Client: My target is a JAB domain-containing protein from Vibrio, possibly one domain of it: MSLPIKAIKVWIRNDTYTKMLLERADKFDYETGGILLGYRNTSEGMEHWVVTDAVGPGHSAKHGKFIFTPDYEYHVEEAERHFNDTLGKEYYLGDWHTHPNASPRTSWLDRVTILRNAKRANHTNNRSLMIIIGGQLTSNKTISYVGSERQTYIGLVAKPIALKLASKSANNDWLLFHNPEF

The starting design is a 66-residue minibinder: SDPEILVDNLSDEEKDEVREDAEEMAKKFPDIEKDLKNMGYSKDQTDRSMDQLKSMNQEVLDLLAR

Where does it sit?

Consultant: Its second helix meets the target loop from Lys62 to Thr69 and the target helix bearing Trp108 and Arg111. Its third helix also covers Trp108, and further contacts reach the target stretch from Tyr153 to Lys159. All structures and binding outcomes here come from computation, not experiment.

Client: Suppose the first round introduces D21S. Is the binder predicted to be poorer?

Consultant: No, about as good as before. Binder Asp21 forms a salt bridge with target Arg111, whereas serine only grazes Trp108, Arg111 and Leu156. New packing elsewhere, against target Leu109 and Ile67, may offset that loss. The starting design remains the parent, the best so far and the basis for the next round.

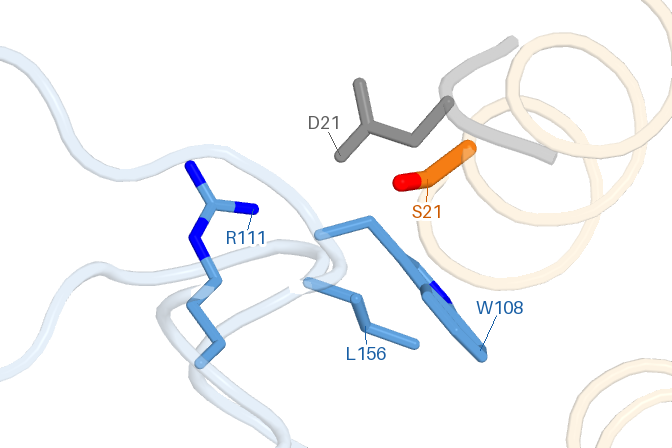
D21S, with the old side chain gray, the new one orange, and target Trp108, Arg111 and Leu156 blue. In every panel, a dashed line is a polar contact in that particular model; the text follows the consensus of the predictions, so the two can differ.

Client: Up, down or flat: predicted binding after S11N, D21S and Q52K?

Consultant: Up, by a lot, and this becomes the parent. The binder shifts, and its Ser21 rests against target Ser107 and Trp108, hydrogen bonding to the Trp108 backbone. Binder Asp2 gains a salt bridge with target Arg116, and binder Leu6 trades target Tyr153 for Trp108. Binder positions 11 and 52 make no lasting contact before or after, yet D21S alone was neutral, so the credit belongs to the combination.

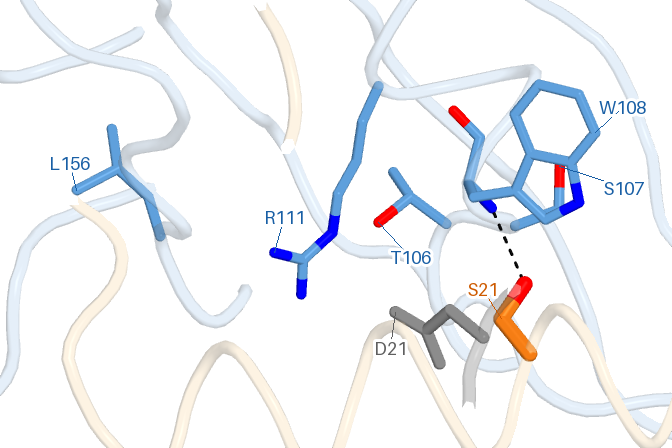
D21S beside target Ser107, Trp108 and Arg111.

Client: Good or bad for binding: E17L, V18L and D31S?

Consultant: Very bad, by the prediction, so the parent stays. Binder Glu17 pairs with target Arg111, binder Val18 lies against that arginine, and binder Asp31 meets target Phe66. The variant cannot be placed reliably. Losing the salt bridge may matter, but no single substitution can be blamed.

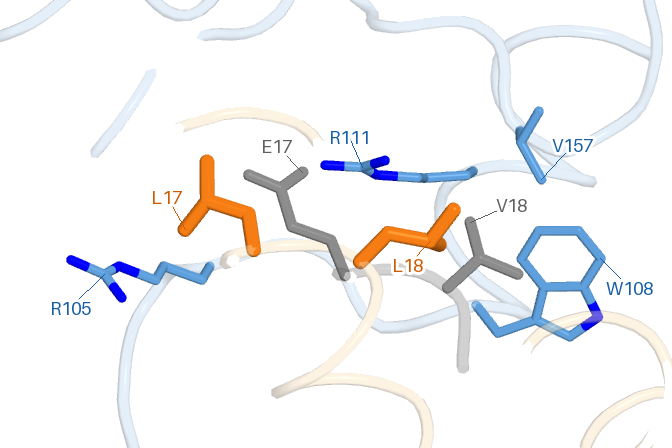
V18L and E17L with target Arg105, Trp108, Arg111 and Val157.

Client: For my report, what is the expected effect of L6Y?

Consultant: It is expected to diminish binding greatly. Binder Leu6 nestles among target Trp108, Arg111, Val112 and Leu115, and with tyrosine no convincing complex emerges. A bulky ring with a polar tip probably fits that patch poorly.

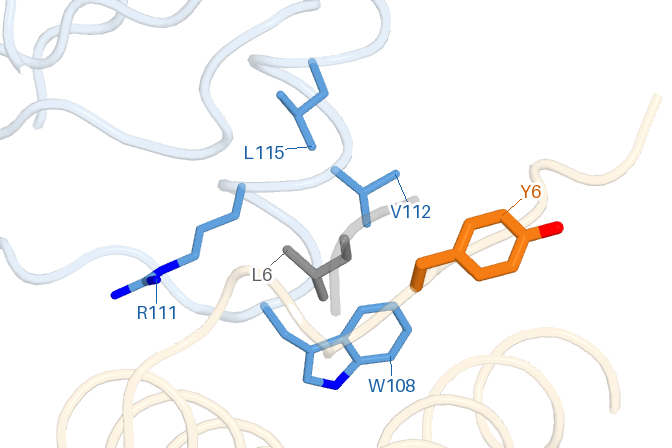
L6Y laid onto the parent's pose, with target Trp108, Arg111, Val112 and Leu115.

Client: Suppose L6V, A22M and Y41F were present. Would predicted binding be poorer?

Consultant: Yes, much poorer, with no dependable pose. Valine shortens binder Leu6, methionine enlarges binder Ala22 beside target Trp108, and phenylalanine removes the hydroxyl from binder Tyr41, which hydrogen bonds to target Thr69. Any of these could contribute.

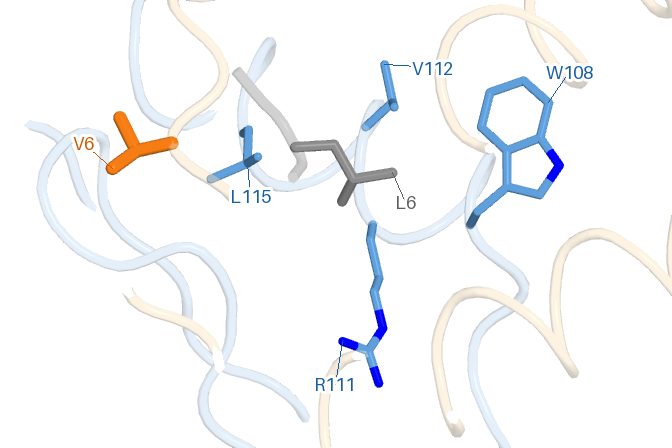
L6V laid onto the parent's pose, with target Trp108, Arg111, Val112 and Leu115.

Client: Does modelled binding go up, down or stay flat after L36Y?

Consultant: Up, and the substitution is carried forward. Binder Leu36 only brushes target Ile67, while tyrosine settles against it. The longer side chain seems to close a gap over this hydrophobic loop residue.

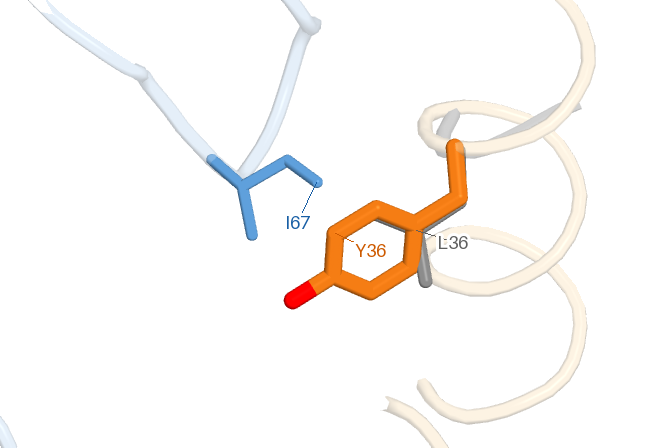
L36Y beside target Ile67.

Client: Is S21K good or bad for binding?

Consultant: Bad, with a large predicted loss. Binder Ser21 touches target Ser107 and hydrogen bonds to the Trp108 backbone. Lysine instead brings positive charge near target Arg111. The binder shifts, and its Asp2 loses the salt bridge with target Arg116. Repulsion and extra length are both plausible causes.

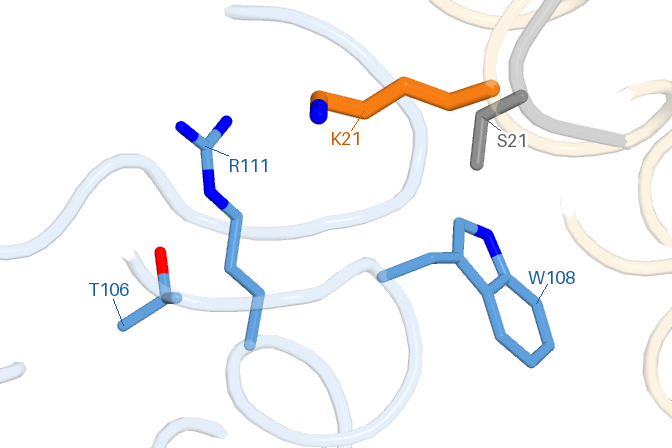
S21K with target Thr106, Trp108 and Arg111, the parent laid onto the new pose.

Client: Briefly, what is the expected effect of D31A?

Consultant: Essentially no effect is expected, so the parent keeps Asp31. Both side chains lie against target Phe66, which suggests this contact does not need the carboxylate.

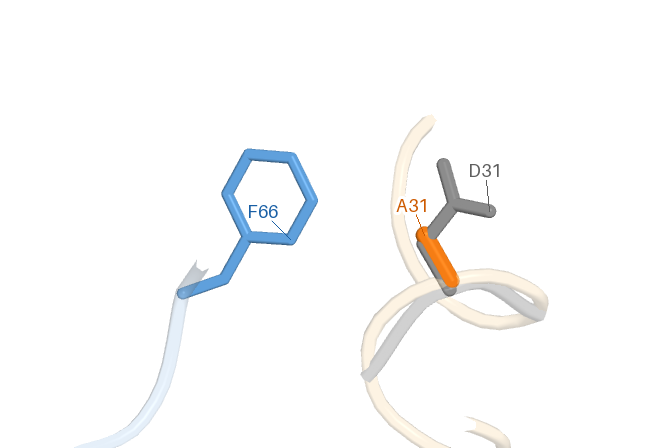
D31A beside target Phe66.

Client: Suppose the next round brings P3V. Is a poorer binder predicted?

Consultant: No, a better one, and it becomes the parent. Binder Pro3 has no consistent target contact, and valine just reaches target Trp108. So light a touch hardly explains the gain. Replacing proline might also adjust the start of the first helix.

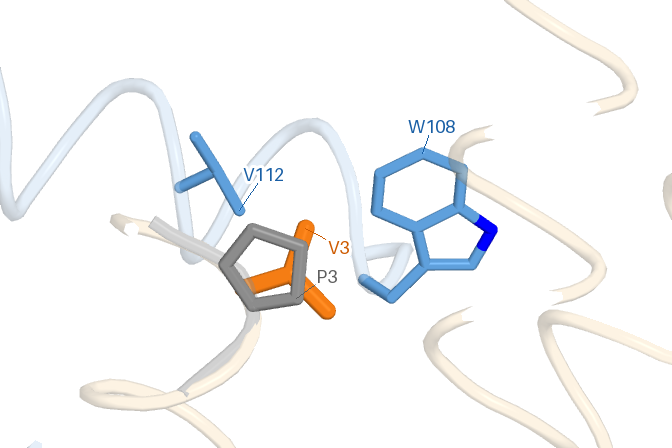
P3V with target Trp108 and Val112.

Client: Up, down or flat after I5V?

Consultant: Predicted binding is flat, and binder Ile5 stays. Both residues contact target Leu115, so isoleucine's extra carbon appears dispensable.

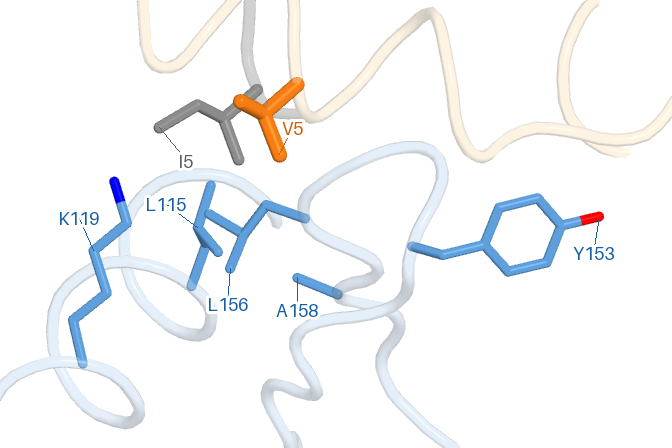
I5V with target Leu115, Lys119 and Tyr153.

Client: Good or bad for predicted binding: A22Y?

Consultant: Very bad. Binder Ala22 skims target Trp108, whereas tyrosine presses against Trp108 and Leu156. The binder moves, gaining contact with target Tyr153, Ile154 and Val157, but its Asp2 loses salt bridges with target Arg116 and Lys119, and its Ile5 leaves target Leu115. The ring may lever it out of a better arrangement.

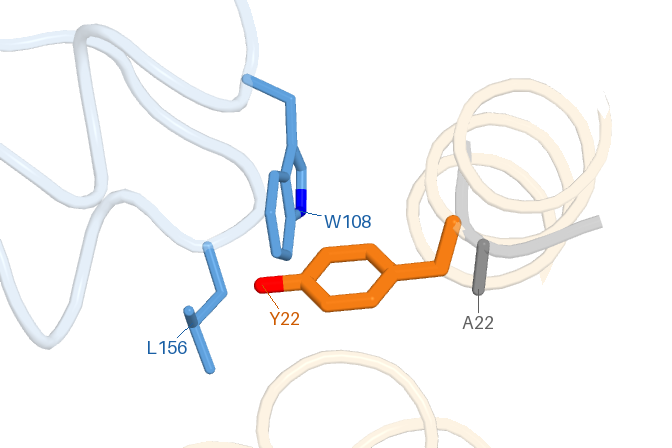
A22Y with target Trp108 and Leu156, the parent laid onto the new pose.

Client: What expected effect should I report for K28M?

Consultant: No real effect, and the parent is unchanged. Binder Lys28 and methionine both lean on target Phe66, so the contact probably relies on the nonpolar length of the side chain more than on charge.

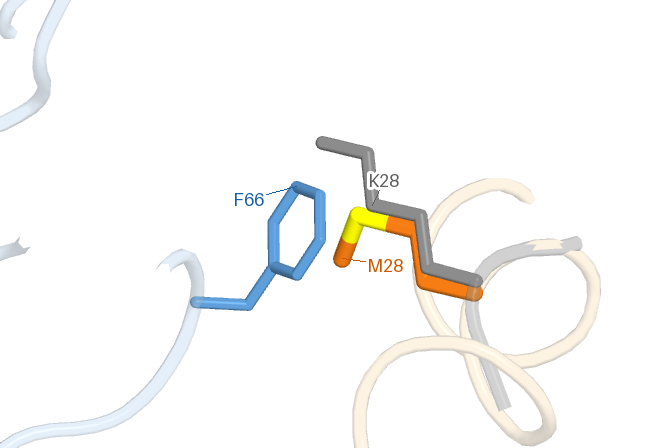
K28M beside target Phe66.

Client: Suppose L53K were present. Would you expect poorer binding?

Consultant: Yes, far poorer. Binder Leu53, in the third helix, lies against target Trp108, and the variant has no trustworthy placement. Burying a charge there is probably costly, for the interface or for the binder's own fold.

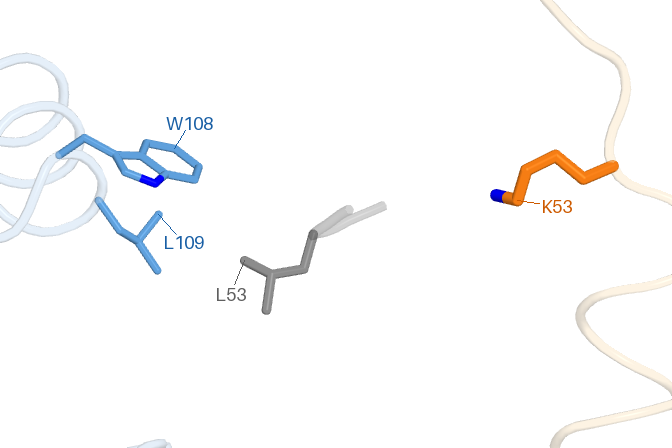
L53K laid onto the parent's pose, with target Trp108 and Leu109.

Client: Up, down or flat: computed binding after L10E?

Consultant: Sharply down. Binder Leu10, in a loop, only grazes target Arg111, and glutamate finds no steady partner. The binder shifts toward target Leu156 and Lys159, while its first helix loses contacts with target Arg111, Leu115 and Lys119. Direct contacts at this position explain little; leucine may help hold that helix in place.

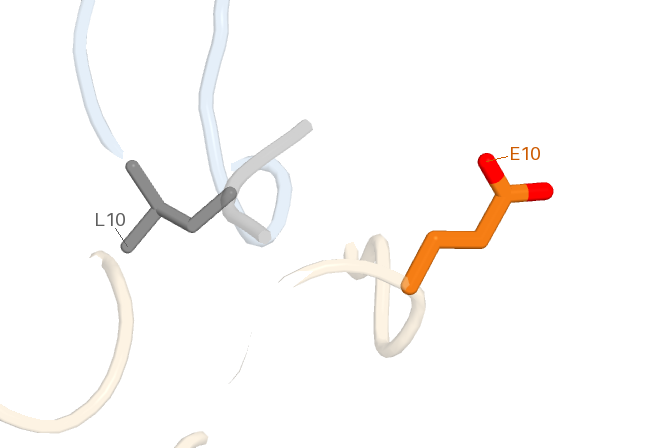
L10E, the parent laid onto the new pose, with no target residue near enough to draw.

Client: Good or bad together: S21W, Y41V and M56Y?

Consultant: Very bad for predicted binding, and the pose becomes uncertain. Tryptophan puts great bulk where binder Ser21 meets the target backbone, valine cannot reproduce binder Tyr41's side-chain chemistry beside target Thr69, and tyrosine replaces flexible binder Met56 against target Trp108. Their effects cannot be separated.

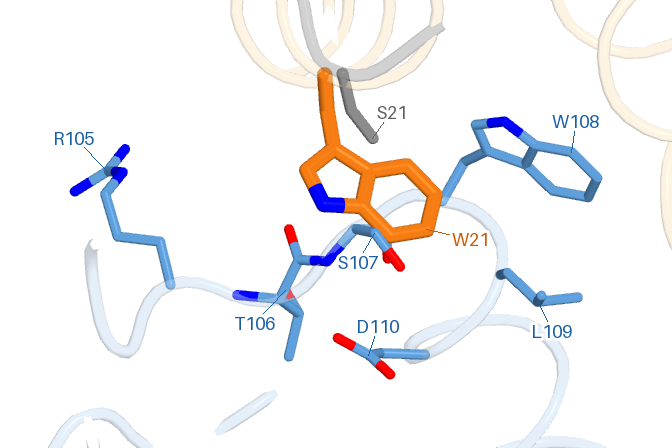
S21W laid onto the parent's pose, with target Arg105 through Asp110.

Client: In short, what is expected from L10K, Y41V and N57M?

Consultant: They are expected to diminish binding greatly. In the parent, Leu10 is close to target Arg111, while Tyr41 and Asn57 hydrogen bond to target Thr69 and Trp108 respectively. The variant yields no reliable complex. Lost hydrogen bonds or a lysine near arginine could be responsible, but this round isolates neither.

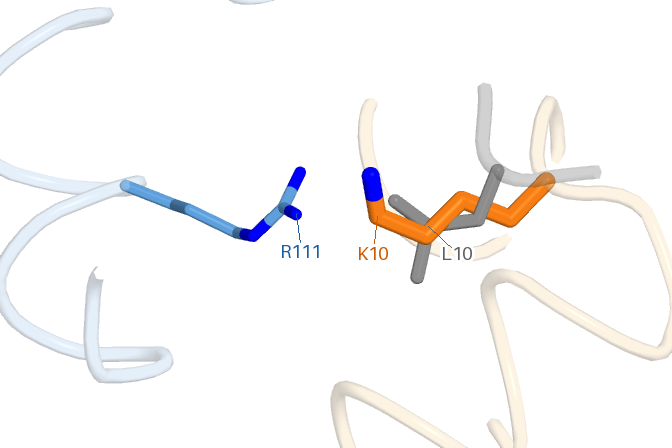
L10K laid onto the parent's pose, with target Arg111.

Client: Suppose E14D, E17D and D35R were present. Is the prediction poorer?

Consultant: Yes, much poorer. Binder Glu14 only brushes target Arg111, and aspartate gains salt bridges with Arg111 and Lys159, but shortening binder Glu17 breaks its own bridge to Arg111. Binder Asp35 hydrogen bonds to the backbone of target Lys65 and Phe66, whereas arginine merely skims target Asp29, Tyr30 and Lys65. A carboxylate can accept bonds from backbone NH groups and arginine's side chain cannot, making D35R a plausible but unproven cause.

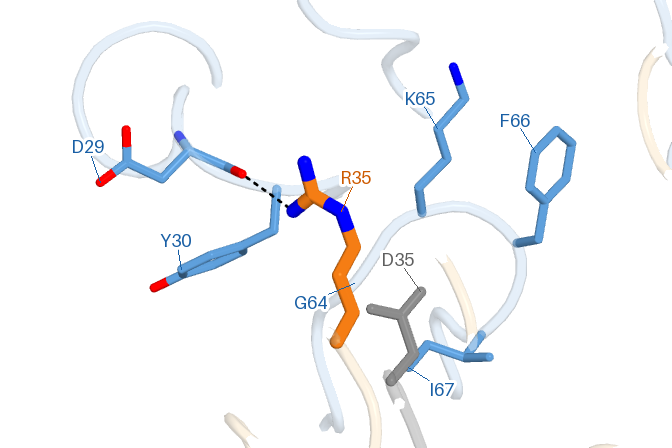
D35R with target Asp29, Tyr30 and Gly64 through Ile67.

Client: Up, down or flat: predicted binding after A22I?

Consultant: Far down. Isoleucine engages target Trp108 more fully than binder Ala22 does, but binder Leu53 and Asn57 lose their packing against that ring, and binder Val18 leaves target Arg111. As with tyrosine, bulk here seems to displace more useful contacts.

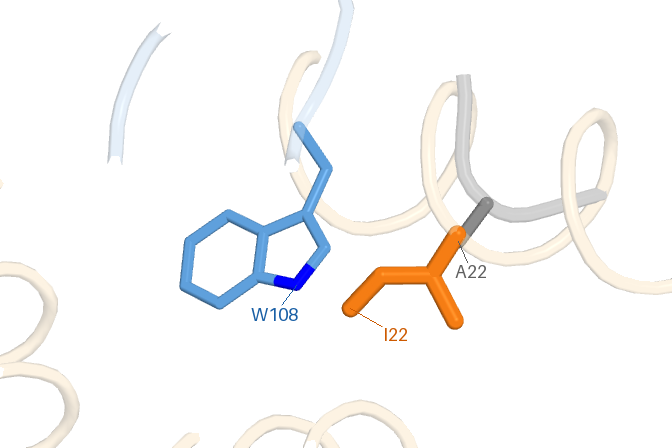
A22I beside target Trp108.

Client: Which design is best overall?

Consultant: The one carrying P3V, S11N, D21S, L36Y and Q52K. It is predicted to bind far better than the start, and its interface is modelled with confidence. Its sequence is: SDVEILVDNLNDEEKDEVRESAEEMAKKFPDIEKDYKNMGYSKDQTDRSMDKLKSMNQEVLDLLAR

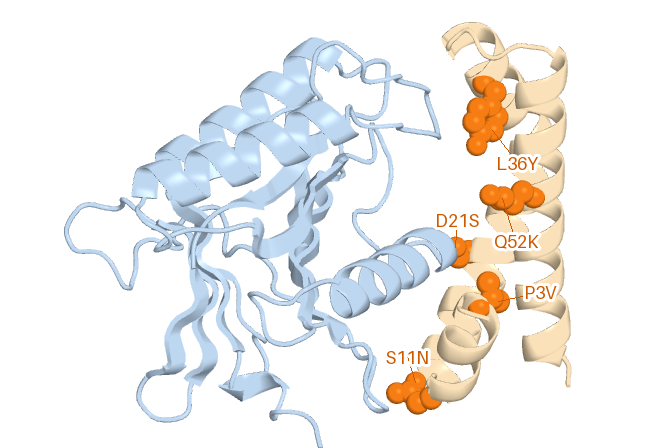
The final complex, target pale blue and binder pale orange, with side chains that differ from the start as orange spheres.

Client: So what does this target want from a binder?

Consultant: The predictions favor a mostly hydrophobic cradle for target Trp108, built from binder Leu6, Met25, Leu53, Met56 and Val60, with a hydrogen bond from Asn57. Beside it they favor small binder residues: Ala22, and Ser21 bonding to the target backbone, a gain seen only alongside Asn11 and Lys52.

The target helix's positive charges suit acidic partners, binder Asp2 for Arg116 and Lys119, and binder Glu17 for Arg111. In the binder's first helix, valine is preferred to proline at position 3, and either isoleucine or valine at position 5 covers target Leu115.

At the target loop, the favored design has binder Asp35 bonding to the backbone, binder Tyr41 bonding to Thr69, and binder Ile32, Tyr36 and Met39 covering Ile67. Binder positions 28 and 31, against target Phe66, each tolerate an uncharged replacement.

The predictions argue against bulk at binder position 22, tyrosine at 6, lysine at 21 or 53, and glutamate at 10. Replacing binder Glu17, Asp35, Tyr41 or Asn57 also looks risky, though that evidence comes only from combined substitutions.